# Mutations at the interface between a nanobody and PTS sugar transporter subunit IIA

The target is PTS sugar transporter subunit IIA from a Planctomycetota bacterium.

Target sequence: MRLSDLFGRKAFVLDLEATDRKGALRELVEAAKAAYGLTRLPVADVVDAIVAREKIGSTGLGRGVAIPHTKCETVKSVVGAFGRSAQGLDFNAVDGEPVYLLFLILASPAKEEEYMEARRCVAKAVLRPHFVKFARSARTPKEVEELFMEADEAAAPPKSADR

Starting nanobody, numbered sequentially rather than by an antibody scheme: EVQLQASGGGLVQAGGSLRLSCAASRSLSSFLIMGWYRQAPGKQRELVASINGFNSIRYPDSVKGRFAISRDNAENTVYLQMNSLKPEDTAVYYCNTIDFELEHFWGQGTQVTVSS

This is the structural model for those sequences.
Amino acid sequence: MRLSDLFGRKAFVLDLEATDRKGALRELVEAAKAAYGLTRLPVADVVDAIVAREKIGSTGLGRGVAIPHTKCETVKSVVGAFGRSAQGLDFNAVDGEPVYLLFLILASPAKEEEYMEARRCVAKAVLRPHFVKFARSARTPKEVEELFMEADEAAAPPKSADR
Amino acid sequence: EVQLQASGGGLVQAGGSLRLSCAASRSLSSFLIMGWYRQAPGKQRELVASINGFNSIRYPDSVKGRFAISRDNAENTVYLQMNSLKPEDTAVYYCNTIDFELEHFWGQGTQVTVSS
Repeated sequence: MRLSDLFGRKAFVLDLEATDRKGALRELVEAAKAAYGLTRLPVADVVDAIVAREKIGSTGLGRGVAIPHTKCETVKSVVGAFGRSAQGLDFNAVDGEPVYLLFLILASPAKEEEYMEARRCVAKAVLRPHFVKFARSARTPKEVEELFMEADEAAAPPKSADR
Repeated sequence: EVQLQASGGGLVQAGGSLRLSCAASRSLSSFLIMGWYRQAPGKQRELVASINGFNSIRYPDSVKGRFAISRDNAENTVYLQMNSLKPEDTAVYYCNTIDFELEHFWGQGTQVTVSS
């Protein structure tokens, strides 16, 4: 699974307006709804499900990143939306610091393996050196897209014949 | 399904040392982040130390230079070496792991009491 395929430019919100967790999640779920034509997506219910999942254990991994995620029956596949908050959000992150980058994952209950792969894909990407710094400083959606493609190339198996 | 067994707490005089251990029920390589947290009565739980799979380590300023997190992959155990202990370090200490599916696992707490 590629980060750049899961988080397409159409689902970027590079300037989240909300100042709290629930508001930011609503903005991002709305963006996913619009980007993927999810006309039946129950935004309020999806946001509530994400918040409920966050109470079991925060997806704010530290170093300014959270990976909010949930299953939703009106989603046929696994889709992502990328959000950025310049001011930072209180996500109850494990290091007690603000979150600036949100990687939303919405999945069909029928797509469990792809859902797990999506969460792993994002988790590995955000641990790469400088990834968070570059995502925060990117000026355009194209720069973000290029960063995600670079992360995908670095995660790809070596092109060696012995591979 | 992940079990974390924290141990090594106790009563110690100010300036003393303790080593906390957290034995995990599966390979440490299956975790994205491993860490130690503490909670004193009436206070919020706070990070004390974390380490990821690439050995990137974080400490808050309150413990930097006094505490050291480490791991032993062969024993599936994460350690917290606590030196130069102060009464302010008195708390229940918890180990935590986050796997690559972003699931949190918490150990039961171990009490650390630092007397003056």

All structures and binding outcomes here are computed predictions, unsupported by experimental measurement.

## Trial 1: Glu101 to Pro and Leu102 to Tyr

In the nanobody's CDR3, Glu101 touches target Met116, forms a salt bridge with Arg120 and hydrogen-bonds through its backbone to Arg119. Its neighbor Leu102 lies among target Leu61, Ile67, His69 and Arg119, with a backbone hydrogen bond to Arg53.

Substituting proline and tyrosine gives a large predicted loss, so the starting design remains the template for further mutation. No reliable binding geometry emerges. Proline may distort the loop, or tyrosine may overfill the leucine's site.

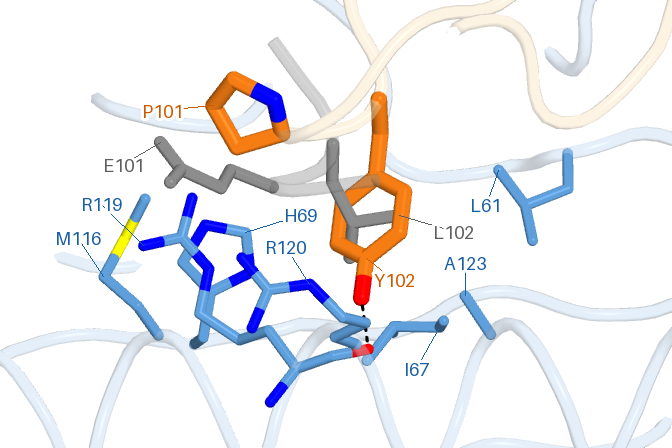
Glu101 to Pro and Leu102 to Tyr, with old side chains gray, new ones orange and target residues, including Leu61, His69 and Arg120, blue. Only one of the repeated predictions is pictured each time, with dashes for its possible hydrogen bonds; the text follows the consensus of the predictions, so the two can differ.

## Trial 2: Phe100 to Val

Phe100, also in CDR3, rests against target Lys124. Valine is predicted to impair binding and is not kept. The model cannot place this variant with confidence, but a short, branched side chain plausibly covers less of the target helix than the ring does.

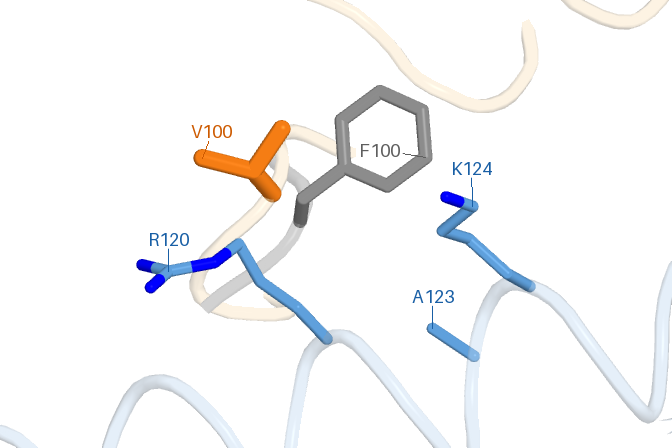
Phe100 to Val beside target Arg120, Ala123 and Lys124.

## Trial 3: Leu32 to Arg and Ile57 to Trp

Leu32 in CDR1 contacts target Ala123 and Leu127, while Ile57 in CDR2 only grazes target Arg63.

The predicted loss is large, and the template stands. The arrangement of the complex is uncertain. Placing a charge against a nonpolar patch is a likely cost, although the bulky tryptophan could also be responsible.

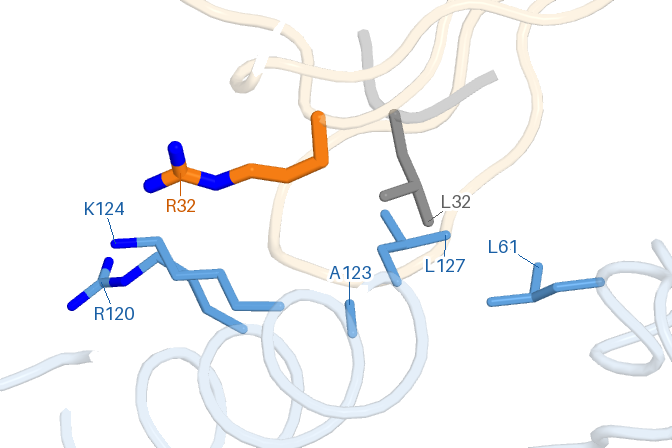
Leu32 to Arg near target Leu61, Ala123 and Leu127.

## Trial 4: Phe54 to Thr

Phe54 in CDR2 leans on target Leu127. Exchanging it for the small, polar threonine brings a large predicted gain, and this variant becomes the template.

Thr54 scarcely reaches target Leu127, which binder Phe100 now contacts, and framework Tyr37 loses its packing against target Val94. Since threonine itself touches so little, the benefit may come from removing a ring that kept the other loops from settling against the helix.

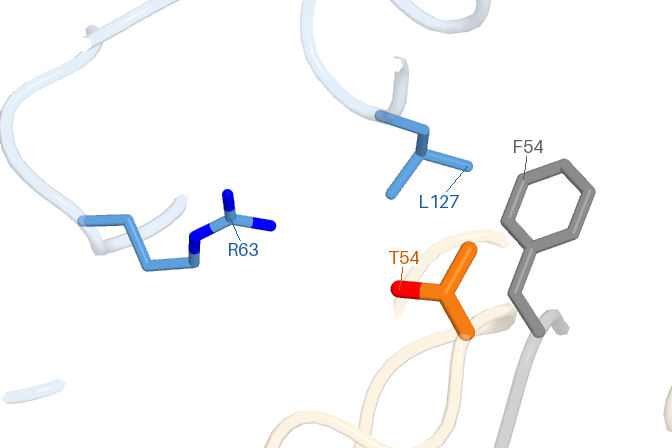
Phe54 to Thr with target Arg63 and Leu127.

## Trial 5: Leu32 to Met and Leu102 to Phe

In the new template, binder Leu32 touches target Leu61, Ala123 and Leu127. Binder Leu102 still occupies the site lined by target Leu61, Ile67, His69 and Arg119.

Together these hydrophobic replacements are predicted to impair binding severely, and both are dropped. No dependable pose is available to explain why. As in trial 1, an aromatic ring may be too large for position 102, but neither trial tests it alone.

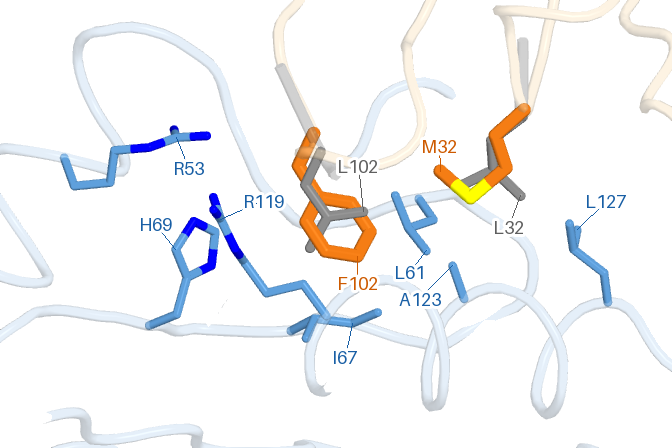
Leu32 to Met and Leu102 to Phe among target Leu61, Ile67, His69 and Leu127.

## Trial 6: Glu101 to Ser and His104 to Thr

Binder Glu101 lies along target Met116 and Arg120, pairing with the arginine's charge. His104 in CDR3 touches target Gly57 and hydrogen-bonds to the backbone of Ser58.

A predicted loss leaves the template unchanged. Ser101 hydrogen-bonds to target Arg120, and Thr104 to target Arg53, while binder Phe100 loses contact with target Lys124. The new bonds probably do not repay the loss of the salt bridge and of the histidine's hold on the target loop.

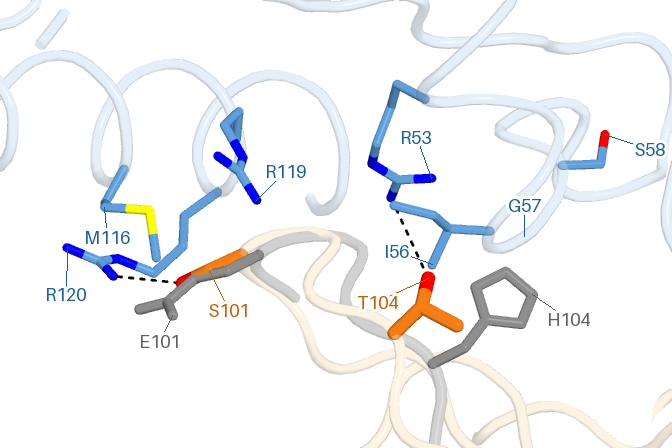
Glu101 to Ser and His104 to Thr with target Arg53, Gly57, Ser58, Met116 and Arg120.

## Trial 7: Arg58 to Ala and Glu101 to Tyr

Arg58 in CDR2 forms a salt bridge with target Asp95 but also sits against the like-charged target Arg63. Binder Glu101 supplies the salt bridge to target Arg120.

Predicted binding is essentially unchanged, and the template is retained. Ala58 hardly reaches target Asp95, whereas Tyr101 preserves the packing against target Met116 and Arg120 and the backbone bond to Arg119. The salt bridges may be dispensable, or the mutations may offset each other.

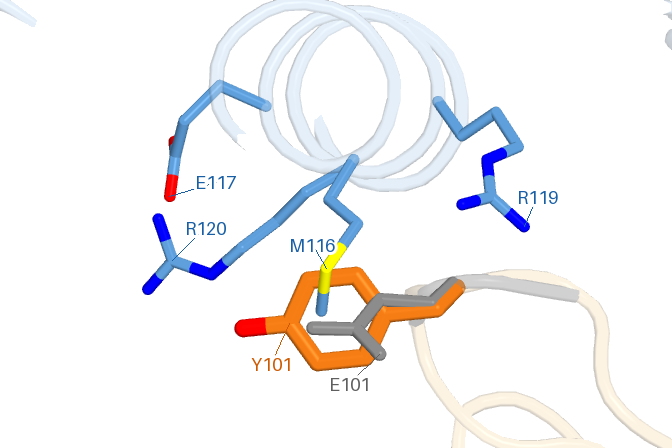
Glu101 to Tyr beside target Met116, Arg119 and Arg120.

## Trial 8: Ile33 to Ala and Phe100 to Ile

Ile33 in CDR1 contacts target Leu61. Binder Phe100 spans target Ala123, Lys124 and Leu127 and shares a backbone hydrogen bond with Arg120.

This pair produces a large predicted loss and is set aside. Ala33 touches target Val94 instead of Leu61. Ile100 stays on the helix, but neither it nor binder Leu32 reaches target Leu127. Poorer coverage of both target leucines is a likely cause.

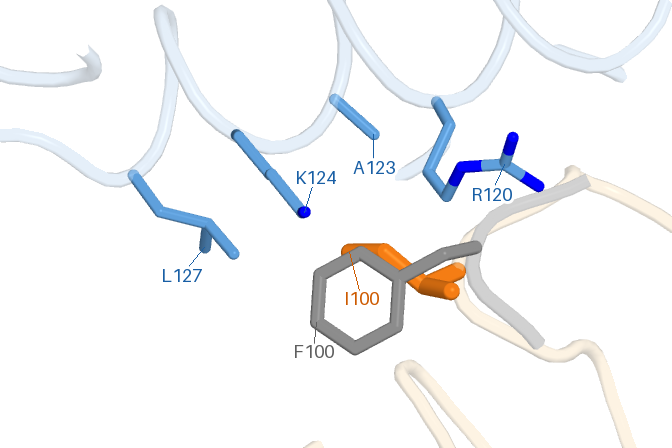
Phe100 to Ile against target Arg120, Ala123, Lys124 and Leu127.

## Trial 9: Asn52 to Gly and Thr54 to Val

Both CDR2 residues face target Leu127, with Asn52 in contact and Thr54 at the margin. The mutations are predicted to impair binding greatly and are not carried forward.

Neither new residue keeps a stable contact with the target. Lost packing and a more flexible, glycine-containing loop could explain this, though valine's share is unknown.

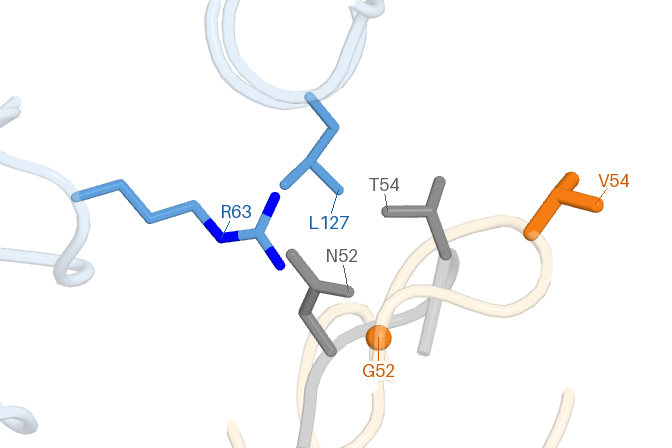
Asn52 to Gly and Thr54 to Val near target Arg63 and Leu127.

## Trial 10: Asn52 to Leu and Phe100 to Lys

Binder Asn52 and Phe100 both touch target Leu127, and the ring also covers target Ala123 and Lys124.

The result is a predicted loss, so the template stays. Leu52 reaches target Gly62, Arg63 and Leu127, but Lys100 merely brushes target Arg119, Arg120 and Ala123. Lysine seems poorly suited to this positively charged helix, which may outweigh any benefit from leucine.

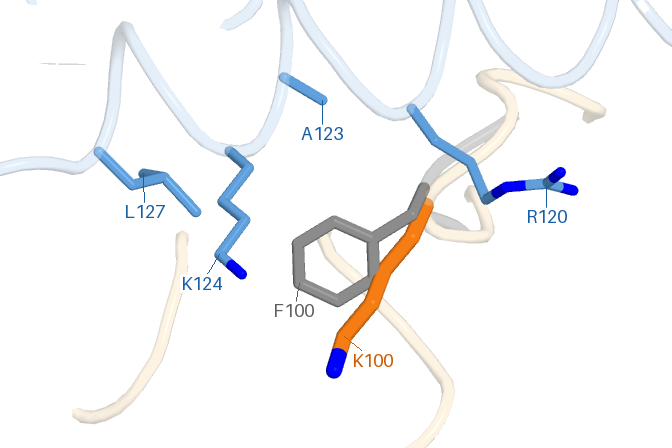
Phe100 to Lys with target Arg120, Ala123, Lys124 and Leu127.

## Trial 11: Glu103 to Met

Glu103 in CDR3, initially paired with target Arg53, forms a salt bridge with target Arg119 in the template. Methionine is predicted to impair binding, and glutamate is kept.

Met103 finds no lasting partner, while binder Arg58 trades its contact with target Arg63 for a salt bridge to target Glu97. The outcome suggests that negative charge is useful near the target's arginines.

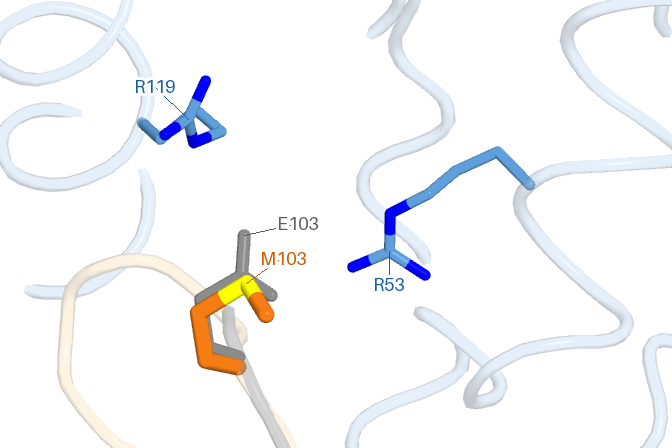
Glu103 to Met near target Arg53 and Arg119.

## Trial 12: Arg58 to Pro

Binder Arg58 touches both Arg63 and Asp95 of the target. Proline causes a predicted loss and is discarded.

Pro58 makes no persistent target contact. The missing salt bridge may matter, but alanine also removed it in trial 7 without a net cost, so proline may additionally disturb the nanobody's backbone.

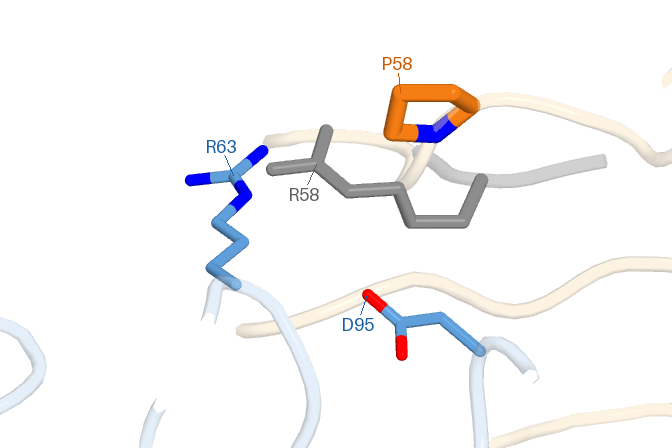
Arg58 to Pro with target Arg63 and Asp95.

## Trial 13: Ser56 to Glu and Glu101 to Tyr

Ser56 in CDR2 makes only glancing contact with target Arg63, while binder Glu101 engages target Met116, Arg119 and Arg120. The pair is predicted to improve binding, and both mutations join Thr54 in the template.

Glu56 now lies against target Arg63 and forms a salt bridge with it. Tyr101 covers target Met116 and Arg120 and retains the backbone bond to Arg119. The new charge pair is a plausible source of the gain, but neither mutation is tested alone.

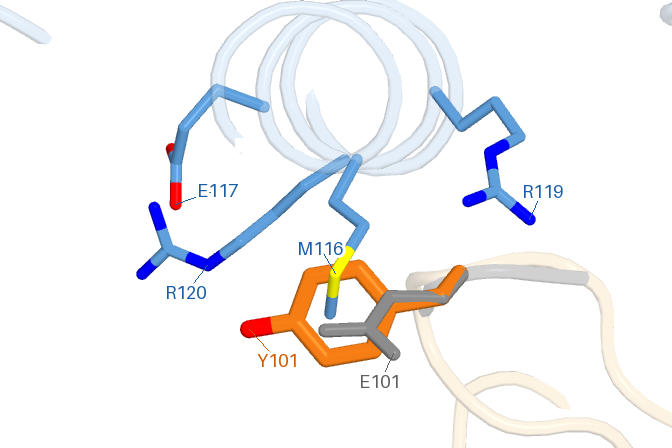
Glu101 to Tyr alongside target Met116, Glu117, Arg119 and Arg120.

## Trial 14: Tyr101 to Asp and His104 to Ser

Binder Tyr101 rests on target Met116 and Arg120, and binder His104 holds the target loop at Gly57 and Ser58. Shortening both leads to a large predicted loss, and the template is kept.

Asp101 forms a salt bridge with target Arg120 but loses the packing and the backbone bond. Ser104 only skims target Val94, and binder Arg58 loses its bridge to target Asp95. Charge pairing apparently cannot replace the close fit of these CDR3 residues.

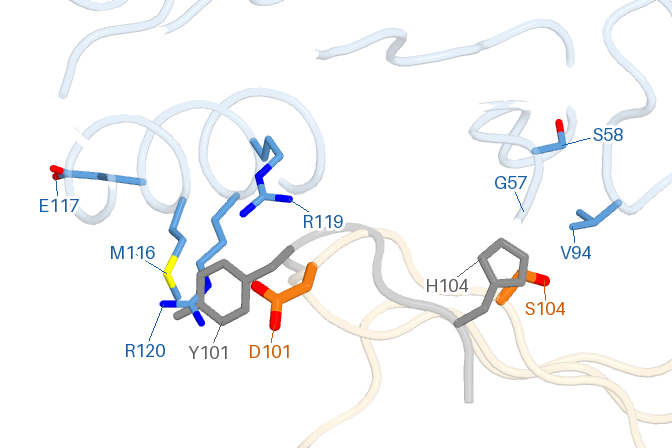
Tyr101 to Asp and His104 to Ser with target Gly57, Ser58, Val94, Met116 and Arg120.

## Trial 15: Asn52 to Tyr and Gly53 to Tyr

In CDR2, Asn52 touches target Leu127, and Gly53 has no consistent target contact. Tyrosines at both positions yield a predicted gain and enter the template.

Tyr52 contacts target Arg63 and Leu127 and hydrogen-bonds to the backbone of Leu61. Tyr53 covers target Lys124 and Leu127, while binder Phe100 shifts its packing from target Leu127 to Arg120. Together the rings probably help by extending the interface across the target's loop and helix.

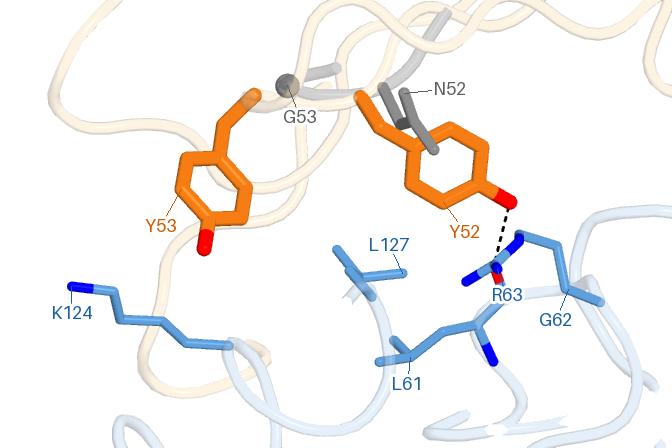
Asn52 to Tyr and Gly53 to Tyr with target Leu61, Arg63, Lys124 and Leu127.

## The resulting design and the target's preferences

The best design carries Asn52 to Tyr, Gly53 to Tyr, Phe54 to Thr, Ser56 to Glu and Glu101 to Tyr. It shows a large predicted gain over the start, with a confidently modelled interface.

Final sequence: EVQLQASGGGLVQAGGSLRLSCAASRSLSSFLIMGWYRQAPGKQRELVASIYYTNEIRYPDSVKGRFAISRDNAENTVYLQMNSLKPEDTAVYYCNTIDFYLEHFWGQGTQVTVSS

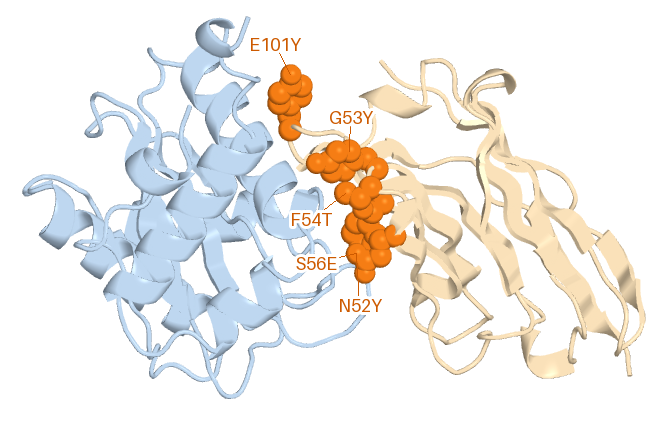
The final complex, with the target pale blue, the binder pale orange and side chains that differ from the start as orange spheres.

The predictions favor a binder that covers target Leu61 and the helix from Met116 to Leu127. Binder Leu32, Ile33, Ile98 and Leu102 provide aliphatic packing around target Leu61. Aromatic side chains at binder positions 52, 53, 100 and 101 suit the helix, whereas position 54 fares much better with threonine than with phenylalanine.

Around this core, the favored binder offers Glu56 to target Arg63, Arg58 to target Asp95, and His104 to the backbone of target Ser58. Glutamate is also preferred to methionine at binder position 103, although its salt bridge does not appear in the final interface.

The predictions disfavor valine at binder position 100 and proline at 58. Less certainly, because the evidence comes from paired mutations, they argue against aromatic residues at 102, arginine or methionine at 32, lysine or isoleucine at 100, proline at 101, and smaller side chains at 33, 52, 101 and 104.